# Reading a nanobody interface on a Flavobacteriaceae monooxygenase

The nanobody covers a patch where helices meet strands on an antibiotic biosynthesis monooxygenase from Flavobacteriaceae. This surface mixes hydrophobic, polar and charged residues.

Target sequence: MHAIIYKFNVIEDHENDFEIAWEKLTKAFMTYSGGLGSRLHKDSEGNYIAYAQWPDRETWKKAGSKLPENTKKWVKAMKDSSDGTEILHQMDVMNDLLIIK

Starting nanobody: EVQLVESGGGVVQPGGSLRLSCAASGFTFRSYYMHWVRQAPGKGPEWVSSISQFPDVKLYADSVKGRFTISRDNSKNTLYLQMNSLRPEDTALYYCARTRFLFPGPPRYDWDFDYSSQGTLVTVSS

Predicted starting complex, target first:
Amino acid sequence: MHAIIYKFNVIEDHENDFEIAWEKLTKAFMTYSGGLGSRLHKDSEGNYIAYAQWPDRETWKKAGSKLPENTKKWVKAMKDSSDGTEILHQMDVMNDLLIIK
Amino acid sequence: EVQLVESGGGVVQPGGSLRLSCAASGFTFRSYYMHWVRQAPGKGPEWVSSISQFPDVKLYADSVKGRFTISRDNSKNTLYLQMNSLRPEDTALYYCARTRFLFPGPPRYDWDFDYSSQGTLVTVSS
């Protein structure tokens, strides 16, 4: 299982728009592209950090090409509410001891 | 003003090698994902390769994997594409592009690119 940590540079006063776009895109990746879900976090400095899971790196690499045309608006909404992304880490999941509620 | 200027194109025989450069100015180069795209005569654009800012992520189209190597030098604001084992099918106009985001998968032309260069011609012929 492959995991990626992203940092998003969200534009001040656009936090709600970003959170909506992020949710819509994450659900689309789960529905169409084999994504295993994601968790969005806000750190003590106000940065948006997401942990995302994929079956493998090849599935992640193909994910965008599988999105239907009607998701383009959420790509645009994310680009309008934030000033770029950084990939902080690419990881293989070694042991999974999370409690699912 | 944003500029991306390619160089290194030309005519080469099959099996040969070529190194493309893309010199960037007018923006903070190290803050952008960079991409190579090619367009063969009479064909639509084909994504070739992408590279992250630091650069810890490199992606390649299946048609070039193992033959092409993308790289960047953030101190020189320059993107590179090393092309080895060239084939006639690699004949195309090659251009570079930038994005602020790398959504999962290769960039989609009308969704993702912020700016693209004009291109440099690579011809692979006997």
């Amino acid at each position: 299982m492959h995991a990626i940590i992203y940092k998003f540079n969200v534009i001040e006063d656009h936090e709600n728009d970003f959170e909506i776009a992020w949710e819509k895109l994450t659900k689309a990746f789960m529905t169409y592209s084999g994504g295993l879900g994601s968790r969005l976090h806000k750190d003590s400095e106000g940065n948006y950090i997401a942990y995302a899971q994929w079956p493998d790196r090849e599935t992640w690499k193909k994910a965008g090409s599988k999105l239907p045309e009607n998701t383009k608006k959420w790509v645009k909404a994310m680009k309008d509410s934030s000033d770029g992304t950084e990939i902080l880490h690419q990881m293989d999941v070694m042991n999974d001891l999370l409690i699912i509620k | 003003e944003v500029q991306l200027v390619e160089s290194g194109g030309g005519v080469v025989q099959p099996g040969g090698s070529l190194r493309l450069s893309c010199a960037a100015s007018g923006f903070t180069f190290r803050s952008y994902y960079m991409h190579w795209v090619r367009q063969a005569p009479g064909k639509g654009p084909e994504w070739v390769s992408s590279i992250s800012q630091f650069p810890d992520v490199k992606l390649y189209a299946d048609s070039v994997k193992g033959r092409f190597t993308i790289s960047r030098d953030n101190s020189k604001n320059t993107l590179y594409l090393q092309m080895n084992s060239l084939r006639p099918e690699d004949t195309a106009l090659y251009y570079c592009a930038r994005t602020r985001f790398l959504f999962p998968g290769p960039p989609r032309y009308d969704w993702d690119f912020d700016y693209s260069s004009q291109g440099t011609l690579v011809t692979v012929s006997s």

All structures and effects on binding here are inferred by computation, not observed in experiments. Each variant is compared with the parent sequence, the best design so far. Numbering runs sequentially along each chain, not by an antibody scheme, and residues belong to the binder unless identified as the target's.

## 1. P104->A

What happens when alanine replaces this loop proline?

Result: Predicted affinity decreases sharply. P104 rests against target F29, W54, W60 and A63 and forms a backbone hydrogen bond with target G64. The variant cannot be placed reliably, so lost ring packing or loop rigidity is only a possible cause.

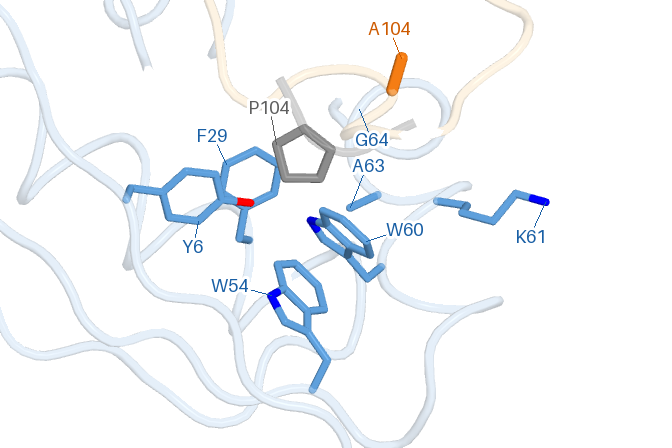
P104->A, with the old side chain gray, the new one orange and target residues, including F29, W54 and W60, blue. Here and below, any dashes link polar atoms that lie close in one sampled model; the description keeps to bonds found in a majority of the models.

## 2. F101->Q

How does a polar amide compare with an aromatic ring here?

Result: The replacement is predicted to be very damaging. F101 lies across target M78, K79, S82, G84 and T85. No dependable complex emerges with glutamine, which probably covers that surface less well than a broad ring.

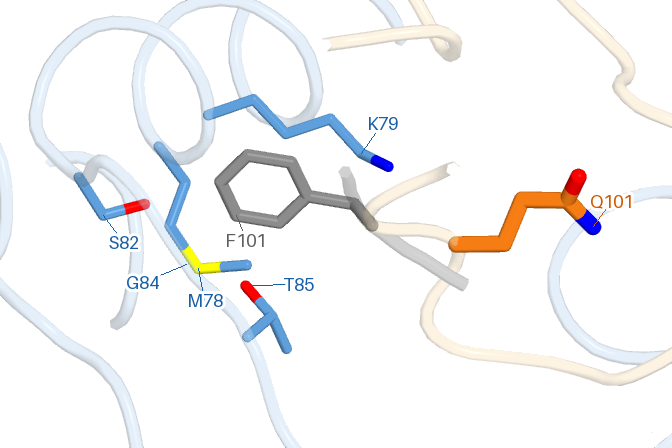
F101->Q beside target M78, K79 and T85.

## 3. P106->S

What does serine do in place of another loop proline?

Result: The predicted effect is negative. P106 only grazes target K61, and the variant's position is uncertain, so contacts do not explain the loss. Proline may help by restricting the loop's shape.

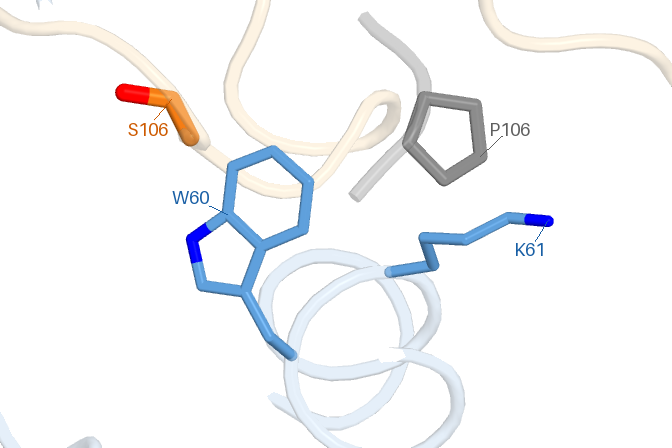
P106->S, overlaid on the parent's pose, near target W60 and K61.

## 4. L59->V

Does the length of this hydrophobic side chain matter?

Result: Valine is predicted to diminish binding greatly. L59 meets W60 and K61 on a target helix. The variant has no trustworthy pose, but the shorter valine may struggle to reach both.

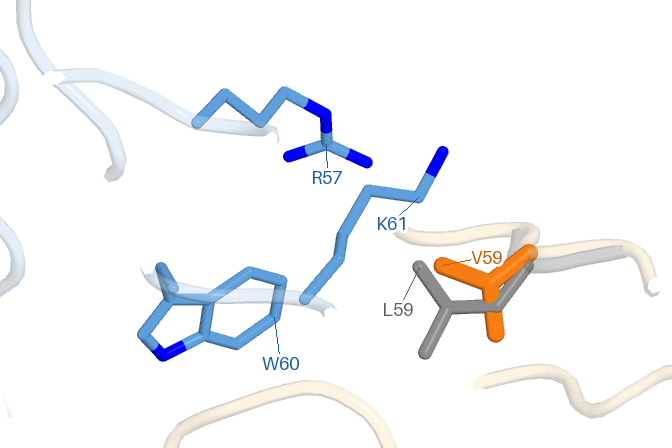
L59->V, overlaid on the parent's pose, near target R57, W60 and K61.

## 5. D56->N

What follows from exchanging an acid for its amide?

Result: Predicted affinity increases greatly, and this variant becomes the parent sequence. D56 makes only glancing contact with target I87 and Q90, whereas N56 hydrogen-bonds to the backbone of target I87. Asparagine can donate a hydrogen bond and has no charge to bury, which probably suits this strand better.

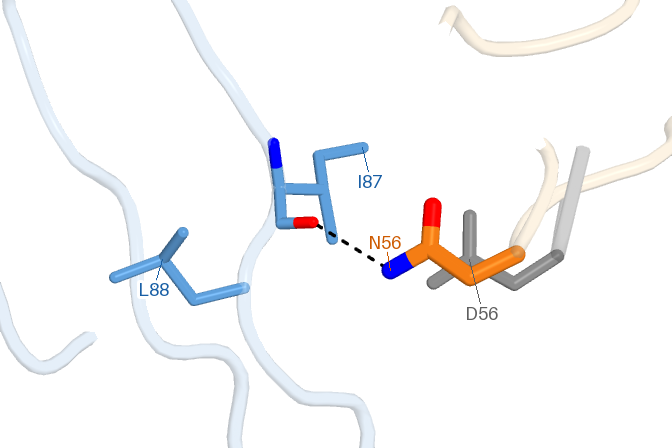
D56->N beside target I87 and L88.

## 6. R100->K/F103->M/W111->F

How do three chemically conservative replacements fare together?

Result: The modelled interface deteriorates severely. K100 keeps the salt bridge to target D83 but loses arginine's hydrogen bond to that residue's backbone. M103 trades target L25 and M78 for F29 and L67. F111 retains target K72 and V75 but gives up L67, P68 and E69. Similar chemistry does not ensure similar reach, though no single replacement can be blamed.

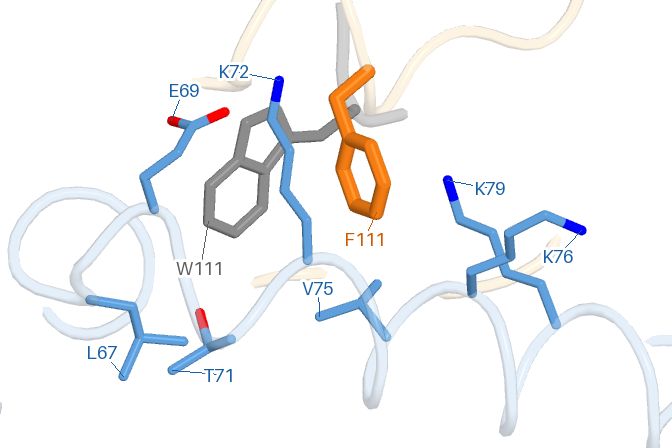
W111->F among target L67, E69, K72 and V75.

## 7. R100->G

What if position 100 has no side chain?

Result: The predicted effect is strongly negative. R100 engages target D83 through charge, packing and a hydrogen bond, while its backbone pairs with target T85. The variant finds no reliable placement, plausibly because glycine removes the side-chain contacts and loosens the backbone.

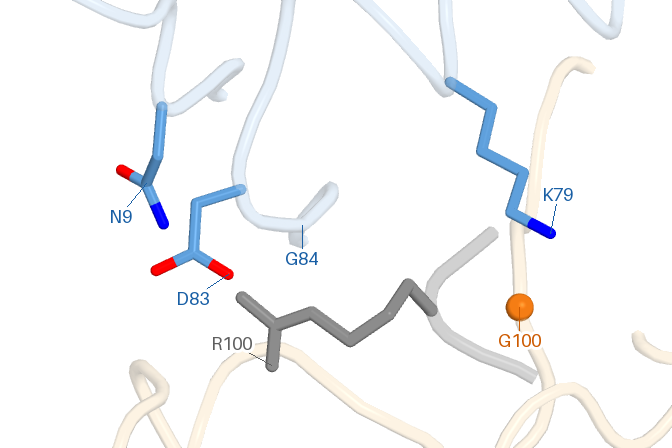
R100->G near target D83 and G84.

## 8. K58->I/F101->Y/P104->A

How does alanine at 104 fare alongside two other replacements?

Result: The combination is predicted to boost binding, and all three replacements enter the parent sequence. K58 hardly meets target R57, whereas the I58 backbone hydrogen-bonds to it. Y101 gives up contact with target M78 but adds hydrogen bonds to target S82 and G84, as its hydroxyl allows. A104 keeps proline's contacts with target F29, W60 and G64.

Nearby, the L102 and F103 backbones gain hydrogen bonds to target T85 and Y6, respectively. The credit cannot be divided. Since P104->A alone is unfavorable in the starting sequence, the other changes, including N56, may offset or remove its cost.

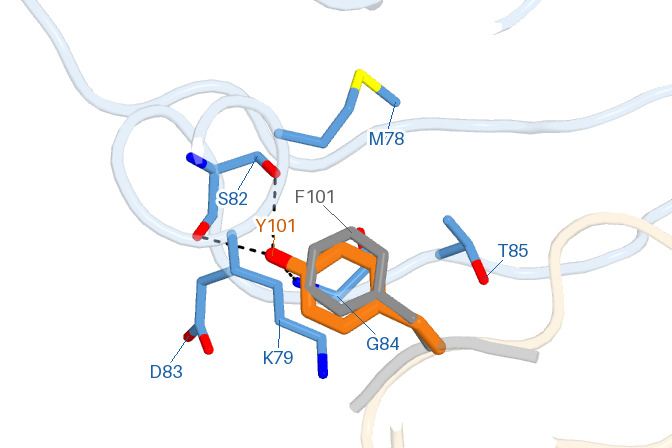
F101->Y beside target K79, S82, G84 and T85.

## 9. N56->G/V57->I/Y101->F

What comes of removing two polar groups and enlarging a valine?

Result: Predicted affinity decreases. G56 loses asparagine's hydrogen bonds to target I87 and L88. F101 still covers its patch but no longer hydrogen-bonds to target S82 and G84. I57 touches the same residues as valine, so the missing polar contacts are the likelier cause.

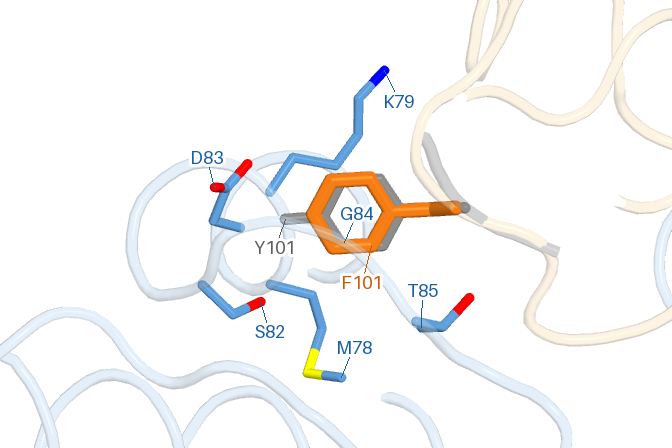
Y101->F near target S82, D83 and G84.

## 10. L59->I

Does moving a side-chain branch make a difference?

Result: The replacement is predicted to be advantageous and is carried forward. In this parent, L59 contacts only target W60, while I59 reaches both W60 and K61. Elsewhere, G105 gains backbone hydrogen bonds to target A63 and G64 as A104 loses its bond to G64. Isoleucine may fit the helix better while keeping the bulk that valine lacks.

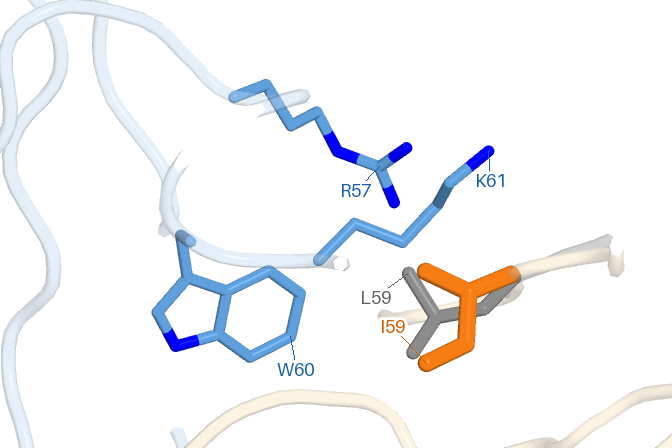
L59->I beside target R57, W60 and K61.

## 11. A104->L/P106->W/W111->Q

What happens when bulk is redistributed along the long binding loop?

Result: These replacements are predicted to diminish binding sharply. L104 loses target F29, and W106 merely brushes target S65, where proline lies against K62 and S65. Q111 holds no lasting contact, whereas tryptophan spans target L67, P68, E69, T71, K72 and V75. Losing that broad cover probably contributes, though it is not tested alone.

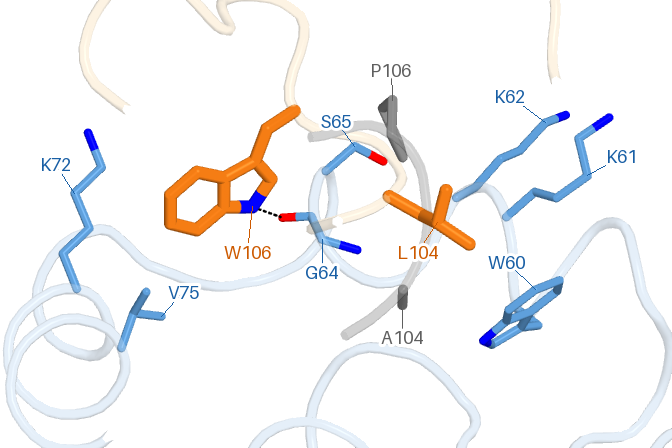
A104->L/P106->W near target W60, K62, G64 and S65.

## 12. Y101->D

Can aspartate stand in for tyrosine?

Result: Predicted affinity decreases steeply. Y101 combines ring contacts to target K79, G84 and T85 with hydrogen bonding. The variant yields no convincing complex, and aspartate is probably too short and too polar to do both jobs.

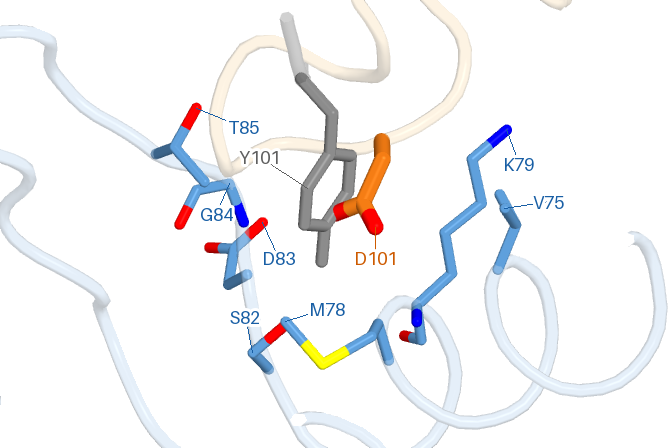
Y101->D, overlaid on the parent's pose, near target K79, S82 and G84.

## 13. N56->V/V57->L/I59->E

What is the effect of rearranging polar and hydrophobic groups in this segment?

Result: The modelled interface deteriorates greatly. V56 contacts target H89 and Q90 but lacks asparagine's bonds to I87 and L88. L57 exchanges target I87 for W60. E59 leaves target W60 and forms a salt bridge with target R57. The new charge pair apparently cannot make up for the combined losses.

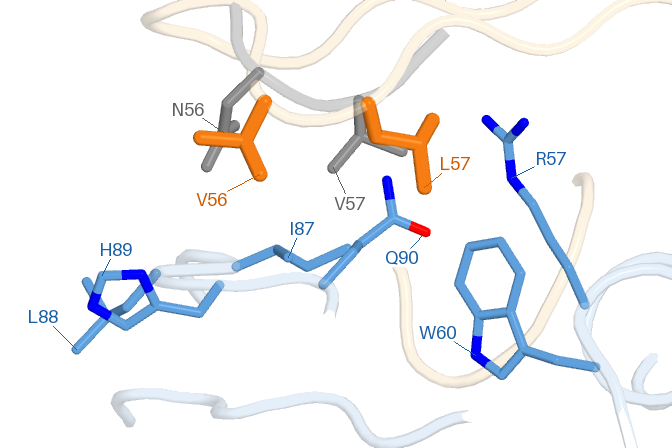
N56->V/V57->L near target W60, I87, H89 and Q90.

## 14. G105->L

What happens when a loop glycine acquires a side chain?

Result: Leucine is predicted to be highly damaging. It keeps glycine's backbone bonds to target W60, A63 and G64 and adds contacts, although A104 shifts from target W60 to A63. The contacts do not readily explain the outcome. The loop may need a backbone shape that glycine adopts more easily.

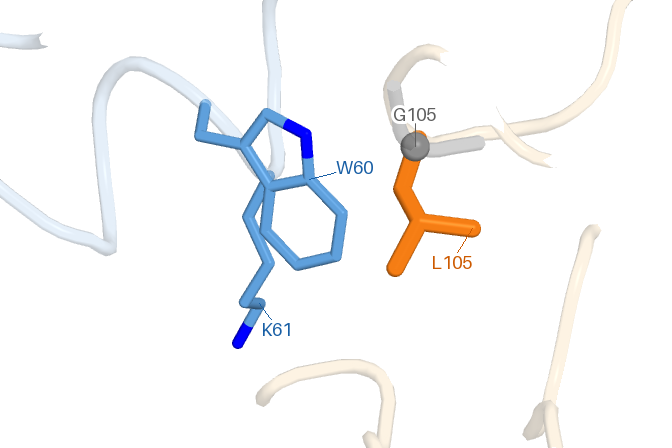
G105->L beside target W60 and K61.

## 15. Y33->F/Y101->F/L102->Q

How does the design respond to two fewer hydroxyls and an added amide?

Result: The predicted effect is strongly negative. F33 still rests on target T85 and I87 but loses its hydrogen bonds to them. F101 loses those to target S82 and G84, and Q102 lacks leucine's backbone bond to target T85. Together, these losses suggest that packing alone is insufficient along this strand.

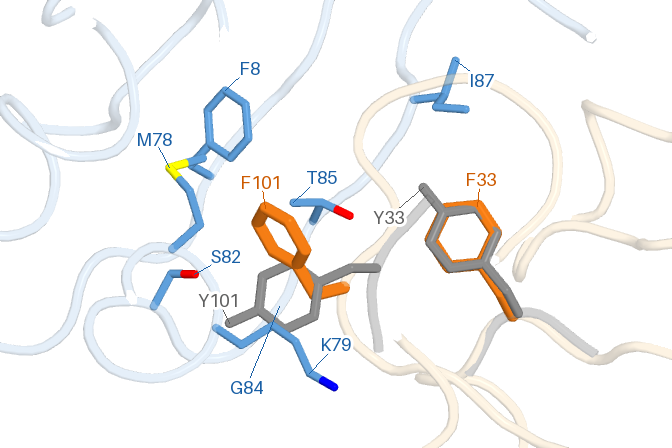
Y33->F/Y101->F near target S82, G84, T85 and I87.

## 16. I59->V/Y101->H/A104->L

What follows when two side chains shrink and another grows?

Result: Predicted affinity decreases substantially. V59 keeps target K61 but misses W60, consistent with limited reach. H101 preserves tyrosine's packing without its hydrogen bonds. L104 loses target F29 and only skims W60, perhaps because it is too bulky to settle there. Any of these could contribute.

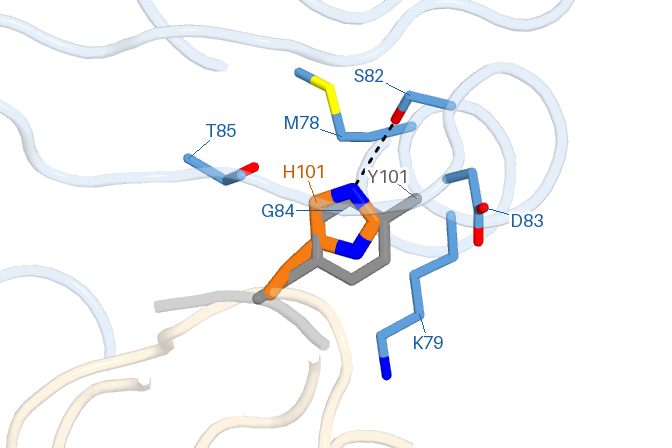
Y101->H beside target K79, S82, G84 and T85.

## 17. R100->N

Can a neutral hydrogen-bond donor take arginine's place?

Result: Asparagine is predicted to diminish binding severely. R100 lies against target D83 and G84 and forms a salt bridge with D83. The variant's binding mode is unresolved. Both length and charge may matter, since lysine in variant 6 also reproduces only some of arginine's contacts.

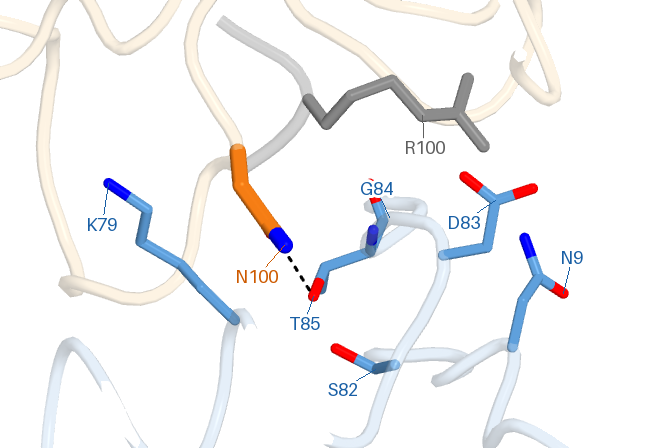
R100->N near target D83, G84 and T85.

## 18. D110->K

What does reversing a charge at the rim do?

Result: The modelled interface deteriorates sharply. D110 scarcely reaches target K72, and K110 has no stable partner, so direct contacts explain little. Repulsion from that target lysine or a shift in the loop is possible, as F103, A104 and G105 all lose contacts.

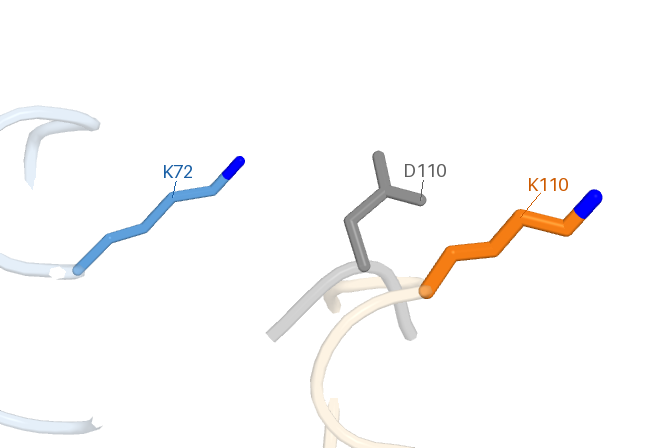
D110->K near target K72.

## 19. N56->G/Y101->F/W111->L

How do smaller residues at three separate sites fare?

Result: The combination is predicted to be very damaging, and no reliable pose is found. It removes the groups that hydrogen-bond to target S82, G84, I87 and L88, along with tryptophan's broad ring. Variant 9 shares two of these replacements and loses less, which hints at a role for W111, although its parent and third replacement differ.

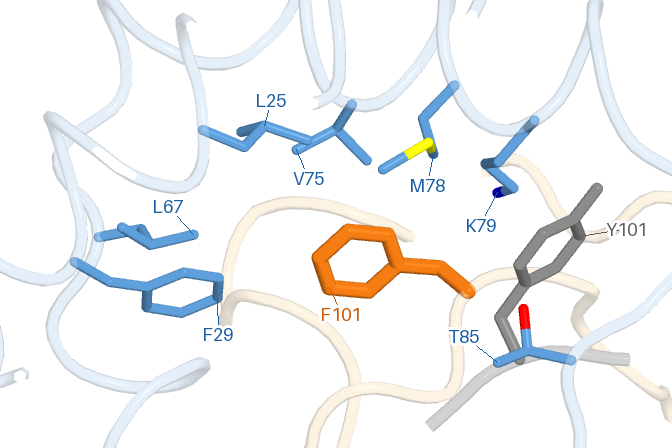
Y101->F with target V75, M78, K79 and T85.

## The resulting design and what the target wants

The best design is variant 10, which carries D56->N/K58->I/L59->I/F101->Y/P104->A and is predicted to bind far better than the starting nanobody.

Final sequence: EVQLVESGGGVVQPGGSLRLSCAASGFTFRSYYMHWVRQAPGKGPEWVSSISQFPNVIIYADSVKGRFTISRDNSKNTLYLQMNSLRPEDTALYYCARTRYLFAGPPRYDWDFDYSSQGTLVTVSS

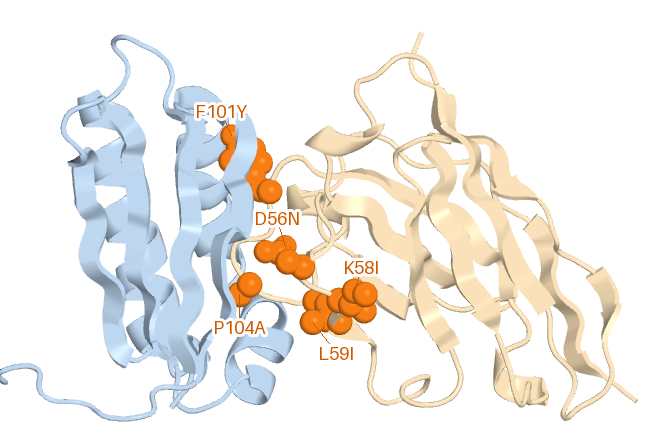
The whole final complex, with the target pale blue, the binder pale orange and side chains that differ from the start as orange spheres.

Along target S82 to L88, the predictions favor side chains that hydrogen-bond to the backbone: asparagine at binder position 56, arginine at 100, which also pairs with target D83, and tyrosines at 33 and 101. Single replacements support N56, R100 and a ring at 101, while the evidence for the tyrosine hydroxyls comes from combinations.

On the helical side, they favor hydrophobic groups of the right shape: isoleucine at 59 against target W60 and K61 and, judging from combined replacements, phenylalanine at 103 and tryptophan at 111. The loop between those aromatics fares best with compact residues, namely G105, P106 and A104, the last supported only alongside its accompanying replacements.

The predictions argue against valine at 59, short side chains at 100, nonaromatic polar residues at 101, leucine at 104 or 105, and lysine at 110.